Client: The target is a cation transport ATPase from Spirochaetaceae, possibly a single domain of it.

Target sequence: MNNERTTAILDVDGATCTSCVYTIEHVGKRIKGVNDVYVDRASHQIQLDYDGNPDTVEKLITVVQRIGYNARLQQ

Starting minibinder: DNNPSSLPSAVEDFIMMLIIYGLLILLDLEDDDSARARRIKRKILREIRRLVRLARKIETATLKEAKRIKKEAERILRRIIRIINN

The predicted pose of the binder on its target:
Amino acid sequence: MNNERTTAILDVDGATCTSCVYTIEHVGKRIKGVNDVYVDRASHQIQLDYDGNPDTVEKLITVVQRIGYNARLQQ
Amino acid sequence: DNNPSSLPSAVEDFIMMLIIYGLLILLDLEDDDSARARRIKRKILREIRRLVRLARKIETATLKEAKRIKKEAERILRRIIRIINN
């Protein structure tokens, strides 16, 4: 019924460029079910605030893969 | 990067905008399973991967290399426009 706010952390393989960080955050926020996306370059992690739907996580992983990086859900 | 108005920095911003443009096209077509939409998504993804390679190259590019990369990014933009209008 109500949308829940859930936080997930994704690990990213490889060093992201400045353009890639901005792209992931900007495009990621356009994904249905995403509330916010933050890329931490120092830890190579993406912090995802979303609706808790596993499909939402899969869509973000796909965006990251489309620009040439691998991302996987931590946990 | 202490010179944000330099040619390499401007080319990097241009490439970033093109990558975002391509990804937004893919998001807009996400639920369209028509043959036309599938062809567009496949072709746009190929162009995005080329743009990401250019984004990595521009980070260490000389002025001469940046001019070449700019031309290649402009060709990619023209292809993206042709892809979505076909």

Consultant: All structures and outcomes here are model predictions, not experimental measurements.

Client: What does p.Ala55Arg + p.Ile80Met do to the binder?

Consultant: It is predicted to be beneficial and becomes the parent sequence. On helix 2, Ala55 has no stable target contact, whereas the longer Arg55 reaches target Cys20 and hydrogen-bonds to the target's Ile67 backbone. Binder Arg56 gains a backbone partner too, target Gly68. Position 80, on helix 3, makes no lasting contact either way, so Arg55 is the likelier contributor.

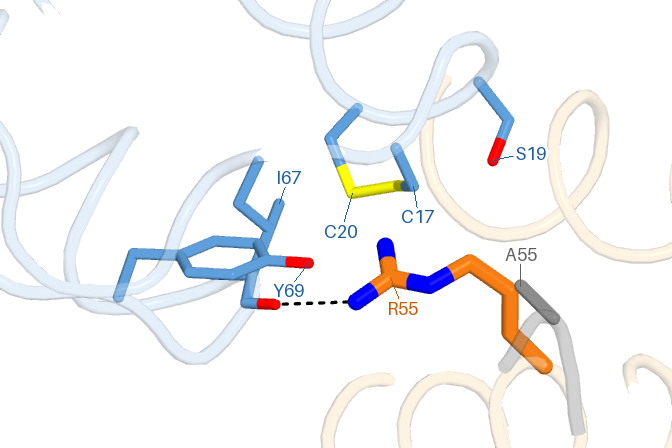
p.Ala55Arg near target Cys20, Ile67 and Tyr69, with the old side chain gray, the new one orange and target residues blue. Each close-up shows one of several predicted models, with close polar atoms joined by dashes; the text follows the consensus of the predictions, so the two can differ.

Client: How does p.Met16Phe + p.Ile20Val + p.Glu30Ser compare?

Consultant: It scores below the parent sequence. All three sit on helix 1. Phe16 adds target Cys17 and Cys20 to its contacts, but the shorter Val20 loses target Tyr22, and Ser30 cannot keep the salt bridge to target Lys59. Those losses may outweigh the added packing.

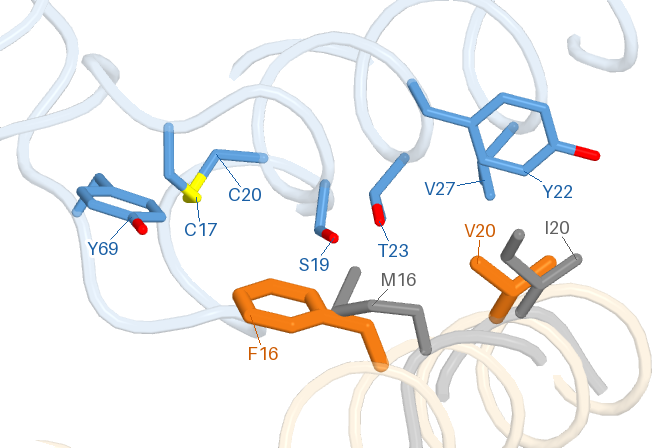
p.Met16Phe and p.Ile20Val with target Cys17, Ser19, Tyr22 and Thr23.

Client: What about p.Ile20Met + p.Leu45Ile?

Consultant: This pair strongly outperforms the parent sequence in silico and replaces it. Met20 keeps target Tyr22 and Thr23 but gives up Val27, which binder Leu24 picks up. Ile45, on helix 2, rests against target Arg66 as leucine did. Binder Leu23 gains target Ile67, and Arg55 hydrogen-bonds to target Tyr69. The helices may settle more snugly, though neither substitution can be credited alone.

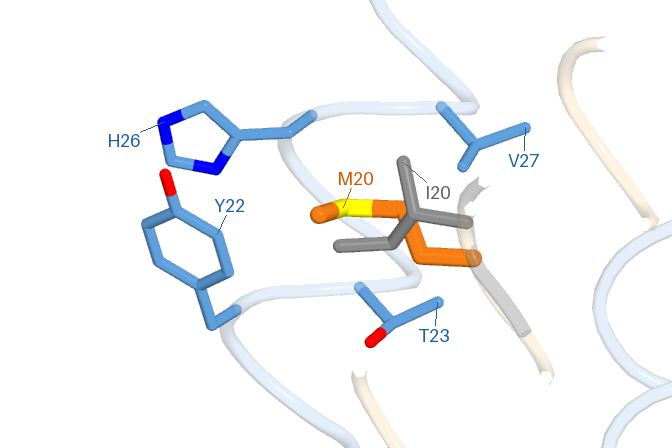
p.Ile20Met beside target Tyr22, Thr23, His26 and Val27.

Client: And p.Met16Tyr + p.Val52Ile + p.Arg55Tyr?

Consultant: That is predicted to be severely damaging. Ile52, on helix 2, retains target Ile67, but Tyr16 loses target Thr23. Tyr55 only grazes target Cys17, forfeiting arginine's packing and its hydrogen bonds to target Ile67 and Tyr69. A rigid ring probably cannot follow arginine's flexible path.

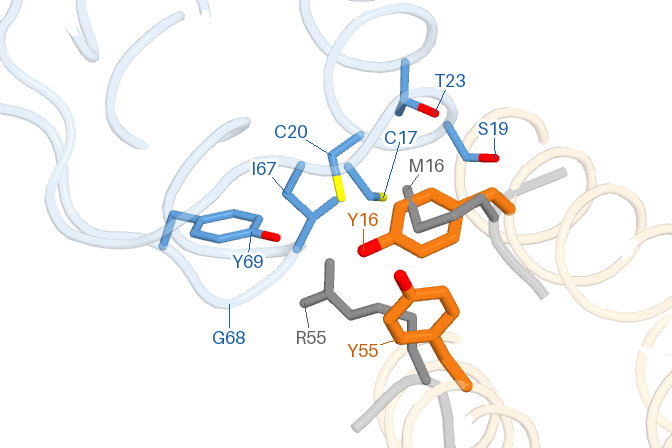
p.Met16Tyr and p.Arg55Tyr among target Cys17, Cys20, Ile67 and Tyr69.

Client: How does p.Leu27Val + p.Glu30Val + p.Asp31Pro fare?

Consultant: It underperforms in silico. Val27, on helix 1, trades the target's Val27 for its Ile31. Val30 and the loop residue Pro31 carry no charge, so the salt bridges to target Lys59 and Lys32 disappear, a plausible cause of the decline.

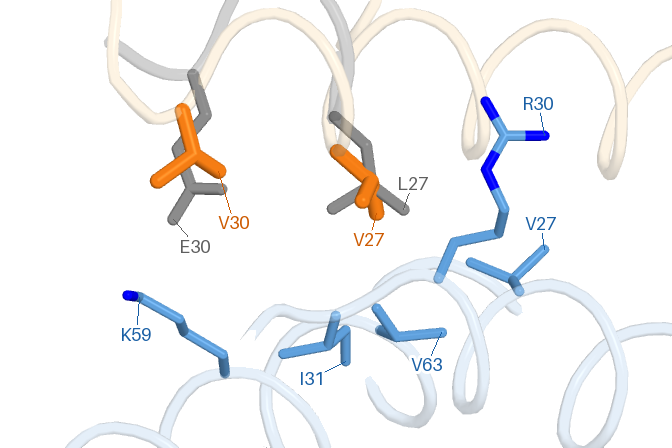
p.Leu27Val and p.Glu30Val facing target Val27, Arg30, Ile31 and Lys59.

Client: What comes of p.Ile19Tyr + p.Glu30Asp + p.Arg56Lys?

Consultant: Expect a sharp reduction in predicted affinity. Position 19, on helix 1, only brushes the target with either residue. Asp30 keeps the salt bridge to target Lys59 without glutamate's packing, and Lys56, on helix 2, drops the hydrogen bond to target Gly68. Binder Met16 and Met20 both lose target Thr23, suggesting that helix 1 shifts.

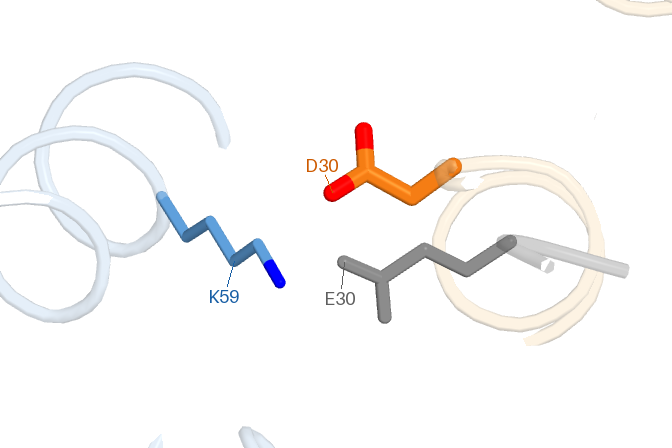
p.Glu30Asp opposite target Lys59.

Client: And p.Glu30Gln + p.Ile45Thr?

Consultant: The pair scores far below the parent sequence. Gln30 has glutamate's length without its charge and scarcely meets target Lys59. The smaller, polar Thr45 lets go of target Arg66. Either loss could matter.

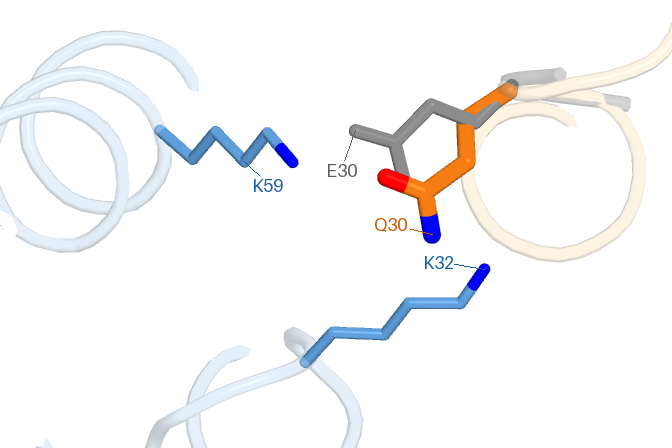
p.Glu30Gln with target Lys32 and Lys59.

Client: What is the prediction for p.Asp31Glu + p.Ile45Tyr?

Consultant: It is deleterious in the model. Glu31 still pairs with target Lys32, and Tyr45 still lies against target Arg66. Binder Asp1 loses a salt bridge to target Arg41, but the contacts offer no clear explanation.

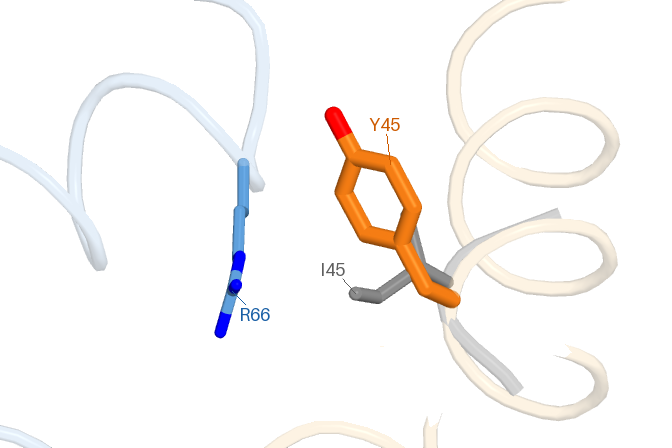
p.Ile45Tyr next to target Arg66.

Client: What happens with p.Met20Leu + p.Leu23Phe + p.Glu30Trp?

Consultant: This is predicted to be highly damaging, and the binder has no reliable placement. In the parent sequence, Leu23 on helix 1 nestles among target Val27, Arg66 and Ile67. Phenylalanine might crowd that site, while Trp30 removes the charge facing target Lys59, but their effects cannot be separated from Leu20's.

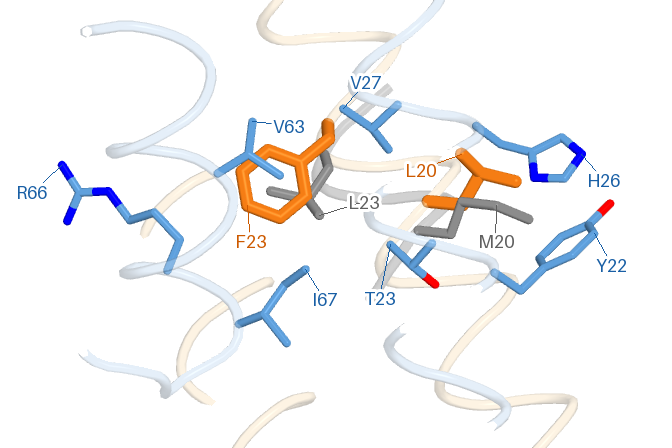
p.Leu23Phe and p.Met20Leu with target Tyr22, Thr23, Val27, Arg66 and Ile67.

Client: How about p.Met20Ala + p.Ile45Trp?

Consultant: It underperforms by a wide margin in silico. Ala20 keeps target Thr23 but falls short of Tyr22. Trp45 stays on target Arg66, while binder Leu26 loses that residue, perhaps displaced by the bulky ring.

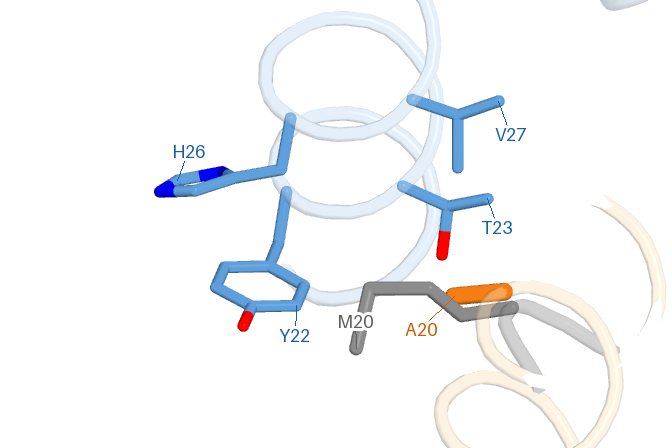
p.Met20Ala near target Tyr22, Thr23, His26 and Val27.

Client: And p.Leu26Phe + p.Glu30Asp + p.Arg56Trp?

Consultant: The combination is expected to reduce affinity. Phe26, on helix 1, preserves the contact with target Arg66. Asp30 again pairs with target Lys59 without packing against it, and Trp56 skims target Gly68 where arginine made a hydrogen bond. Both losses may contribute.

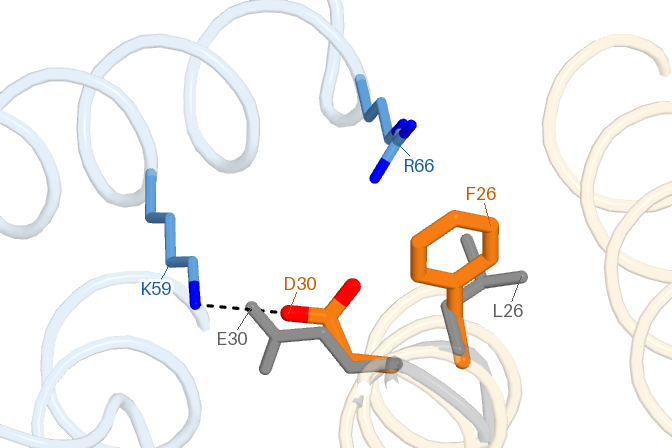
p.Glu30Asp and p.Leu26Phe with target Lys59 and Arg66.

Client: Where does p.Met16Ile + p.Leu23Val land?

Consultant: It scores far below the parent sequence. Ile16 loses target Thr23, and Val23 exchanges target Arg66 and Ile67 for Val63. On helix 2, Val52, Arg55 and Arg56 lose contacts with target Ile67 and Gly68. These shorter, beta-branched side chains may change how both helices sit.

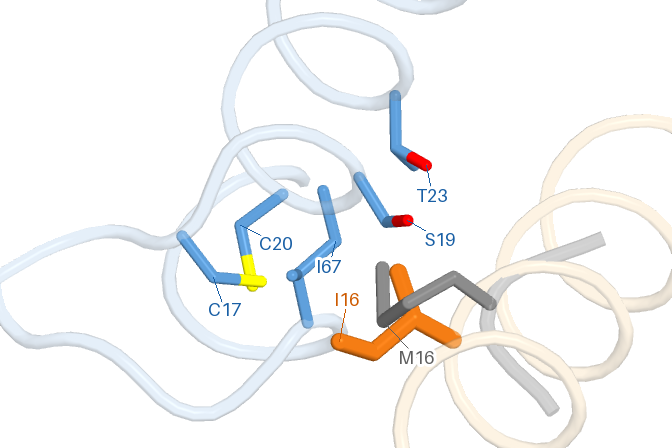
p.Met16Ile beside target Ser19, Cys20 and Thr23.

Client: What does p.Asp13Gln + p.Leu23Lys give?

Consultant: A strongly deleterious prediction, with no dependable bound arrangement. Asp13, on helix 1, only brushes target Ser19 in the parent sequence. Lys23 is the likelier problem, since it would put a positive charge among hydrophobic target residues and beside target Arg66.

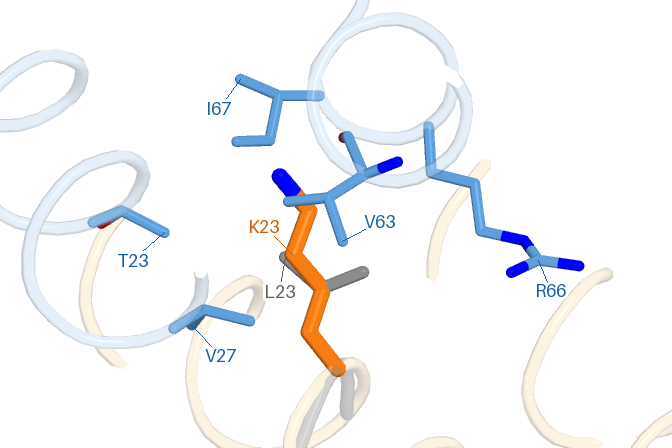
p.Leu23Lys laid onto the parent sequence's pose, with target Val27, Val63, Arg66 and Ile67.

Client: And p.Ile45Leu + p.Arg55Gln?

Consultant: It underperforms in silico. The restored Leu45 holds on to target Arg66, but Gln55 loses target Cys20, Ile67 and Tyr69 and merely skims Cys17. Polarity alone seems not to replace arginine's reach.

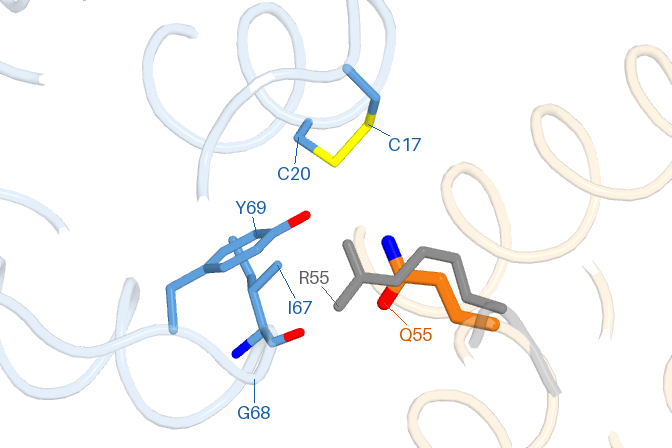
p.Arg55Gln near target Cys20, Ile67 and Tyr69.

Client: How does p.Glu12Arg + p.Leu24Phe + p.Lys70Val do?

Consultant: It is expected to enhance affinity and becomes the parent sequence. On helix 1, Arg12 packs against target Cys17, which glutamate hardly reached. Phe24 keeps target Val27 and adds Arg30, whose side chain can suit an aromatic neighbor. Position 70, on helix 3, has no stable target contact. The added packing may explain the gain, despite Arg55 losing its hydrogen bond to target Tyr69.

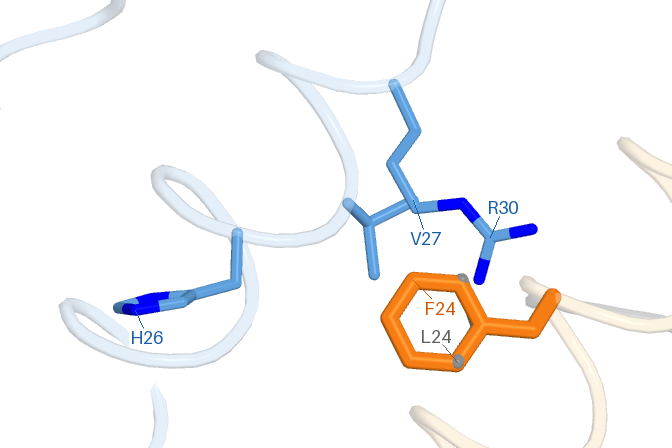
p.Leu24Phe with target His26, Val27 and Arg30.

Client: What about p.Asp13Gln + p.Phe24Glu?

Consultant: That is predicted to be damaging. Gln13 loses the hydrogen bond that Asp13 now makes to target Ser19. Glu24 abandons target Val27 and forms no salt bridge with Arg30, suggesting that this spot favors a hydrophobic surface over an opposite charge.

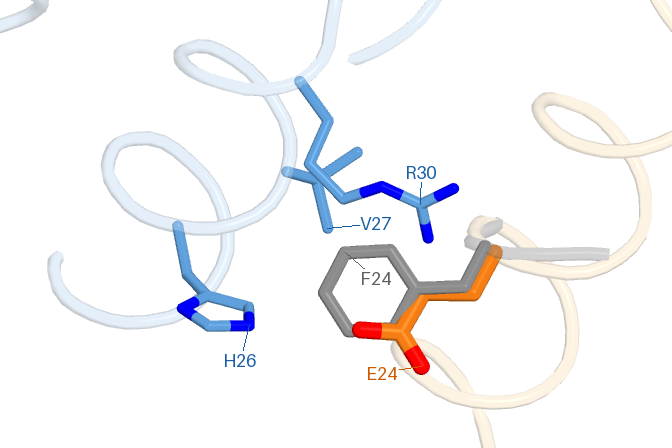
p.Phe24Glu facing target His26, Val27 and Arg30.

Client: And p.Met16Gln + p.Arg55Leu?

Consultant: Predicted affinity falls steeply. Gln16 keeps only target Ser19, and Leu55 makes no lasting contact. Both thereby release target Cys20, and binder Arg12 and Asp13 lose their partners too, so this end of the interface appears to loosen.

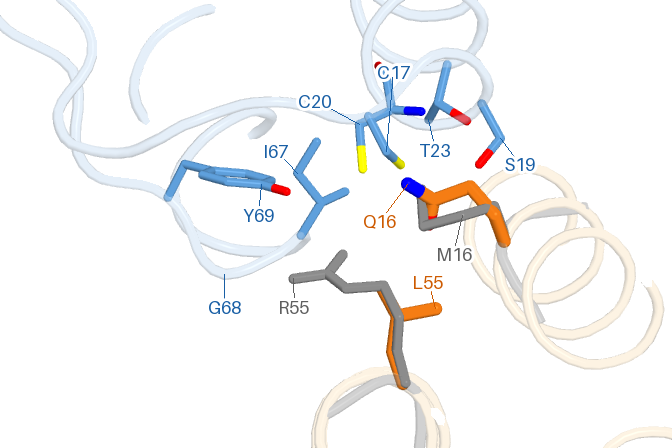
p.Met16Gln and p.Arg55Leu with target Ser19, Cys20, Ile67 and Tyr69.

Client: How does p.Arg55Leu + p.Arg56Met compare?

Consultant: It scores far below the parent sequence. Neither new residue holds the target, and leucine's side chain cannot hydrogen-bond to the target's Ile67 backbone. Arg56 only grazes target Gly68 in this parent sequence, so losing Arg55 is probably the larger cost.

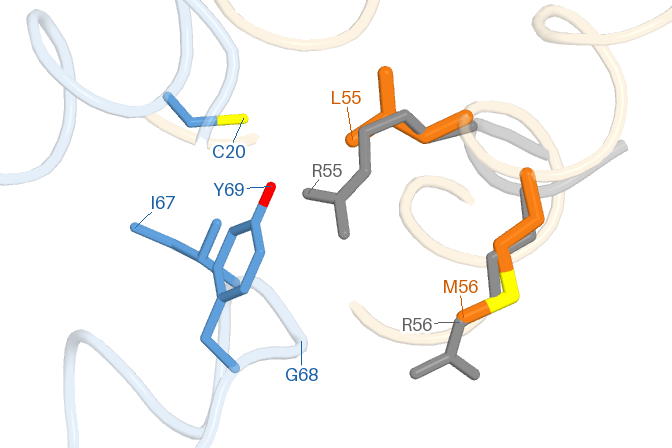
p.Arg55Leu and p.Arg56Met near target Cys20, Ile67, Gly68 and Tyr69.

Client: Which design is best overall?

Consultant: The one carrying p.Glu12Arg + p.Ile20Met + p.Leu24Phe + p.Leu45Ile + p.Ala55Arg + p.Lys70Val + p.Ile80Met. It scores far above the start, with a confidently predicted interface.

Final sequence: DNNPSSLPSAVRDFIMMLIMYGLFILLDLEDDDSARARRIKRKIIREIRRLVRLRRKIETATLKEAKRIVKEAERILRRMIRIINN

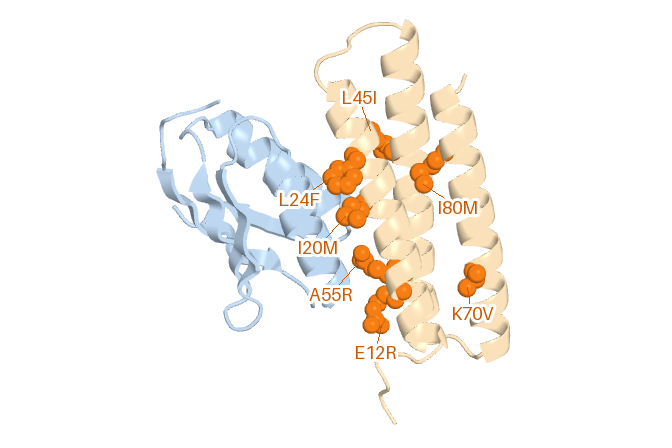
The final complex, target pale blue and binder pale orange, with side chains that differ from the start as orange spheres.

Client: What does this target want from a binder?

Consultant: The predictions favor a hydrophobic face on helix 1: flexible Met16 and Met20 over target Ser19, Cys20, Tyr22 and Thr23, Leu23 among target Val27, Arg66 and Ile67, and Phe24 against target Val27 and Arg30. Binder Leu26 and Ile45 cover target Arg66, Leu27 meets target Arg30, and Val52 meets target Ile67.

Around that face, they favor Arg55 reaching the target's Ile67 backbone, acidic Glu30 and Asp31 opposite target Lys59 and Lys32, and Arg12 and Asp13 beside target Cys17 and Ser19.

They disfavor replacing binder Arg55, shortening or neutralizing Glu30, shrinking Met20, changing Met16 or Leu23, and putting an acid at 24 or a ring at 45. Every step combines substitutions, so each single-position preference remains an inference.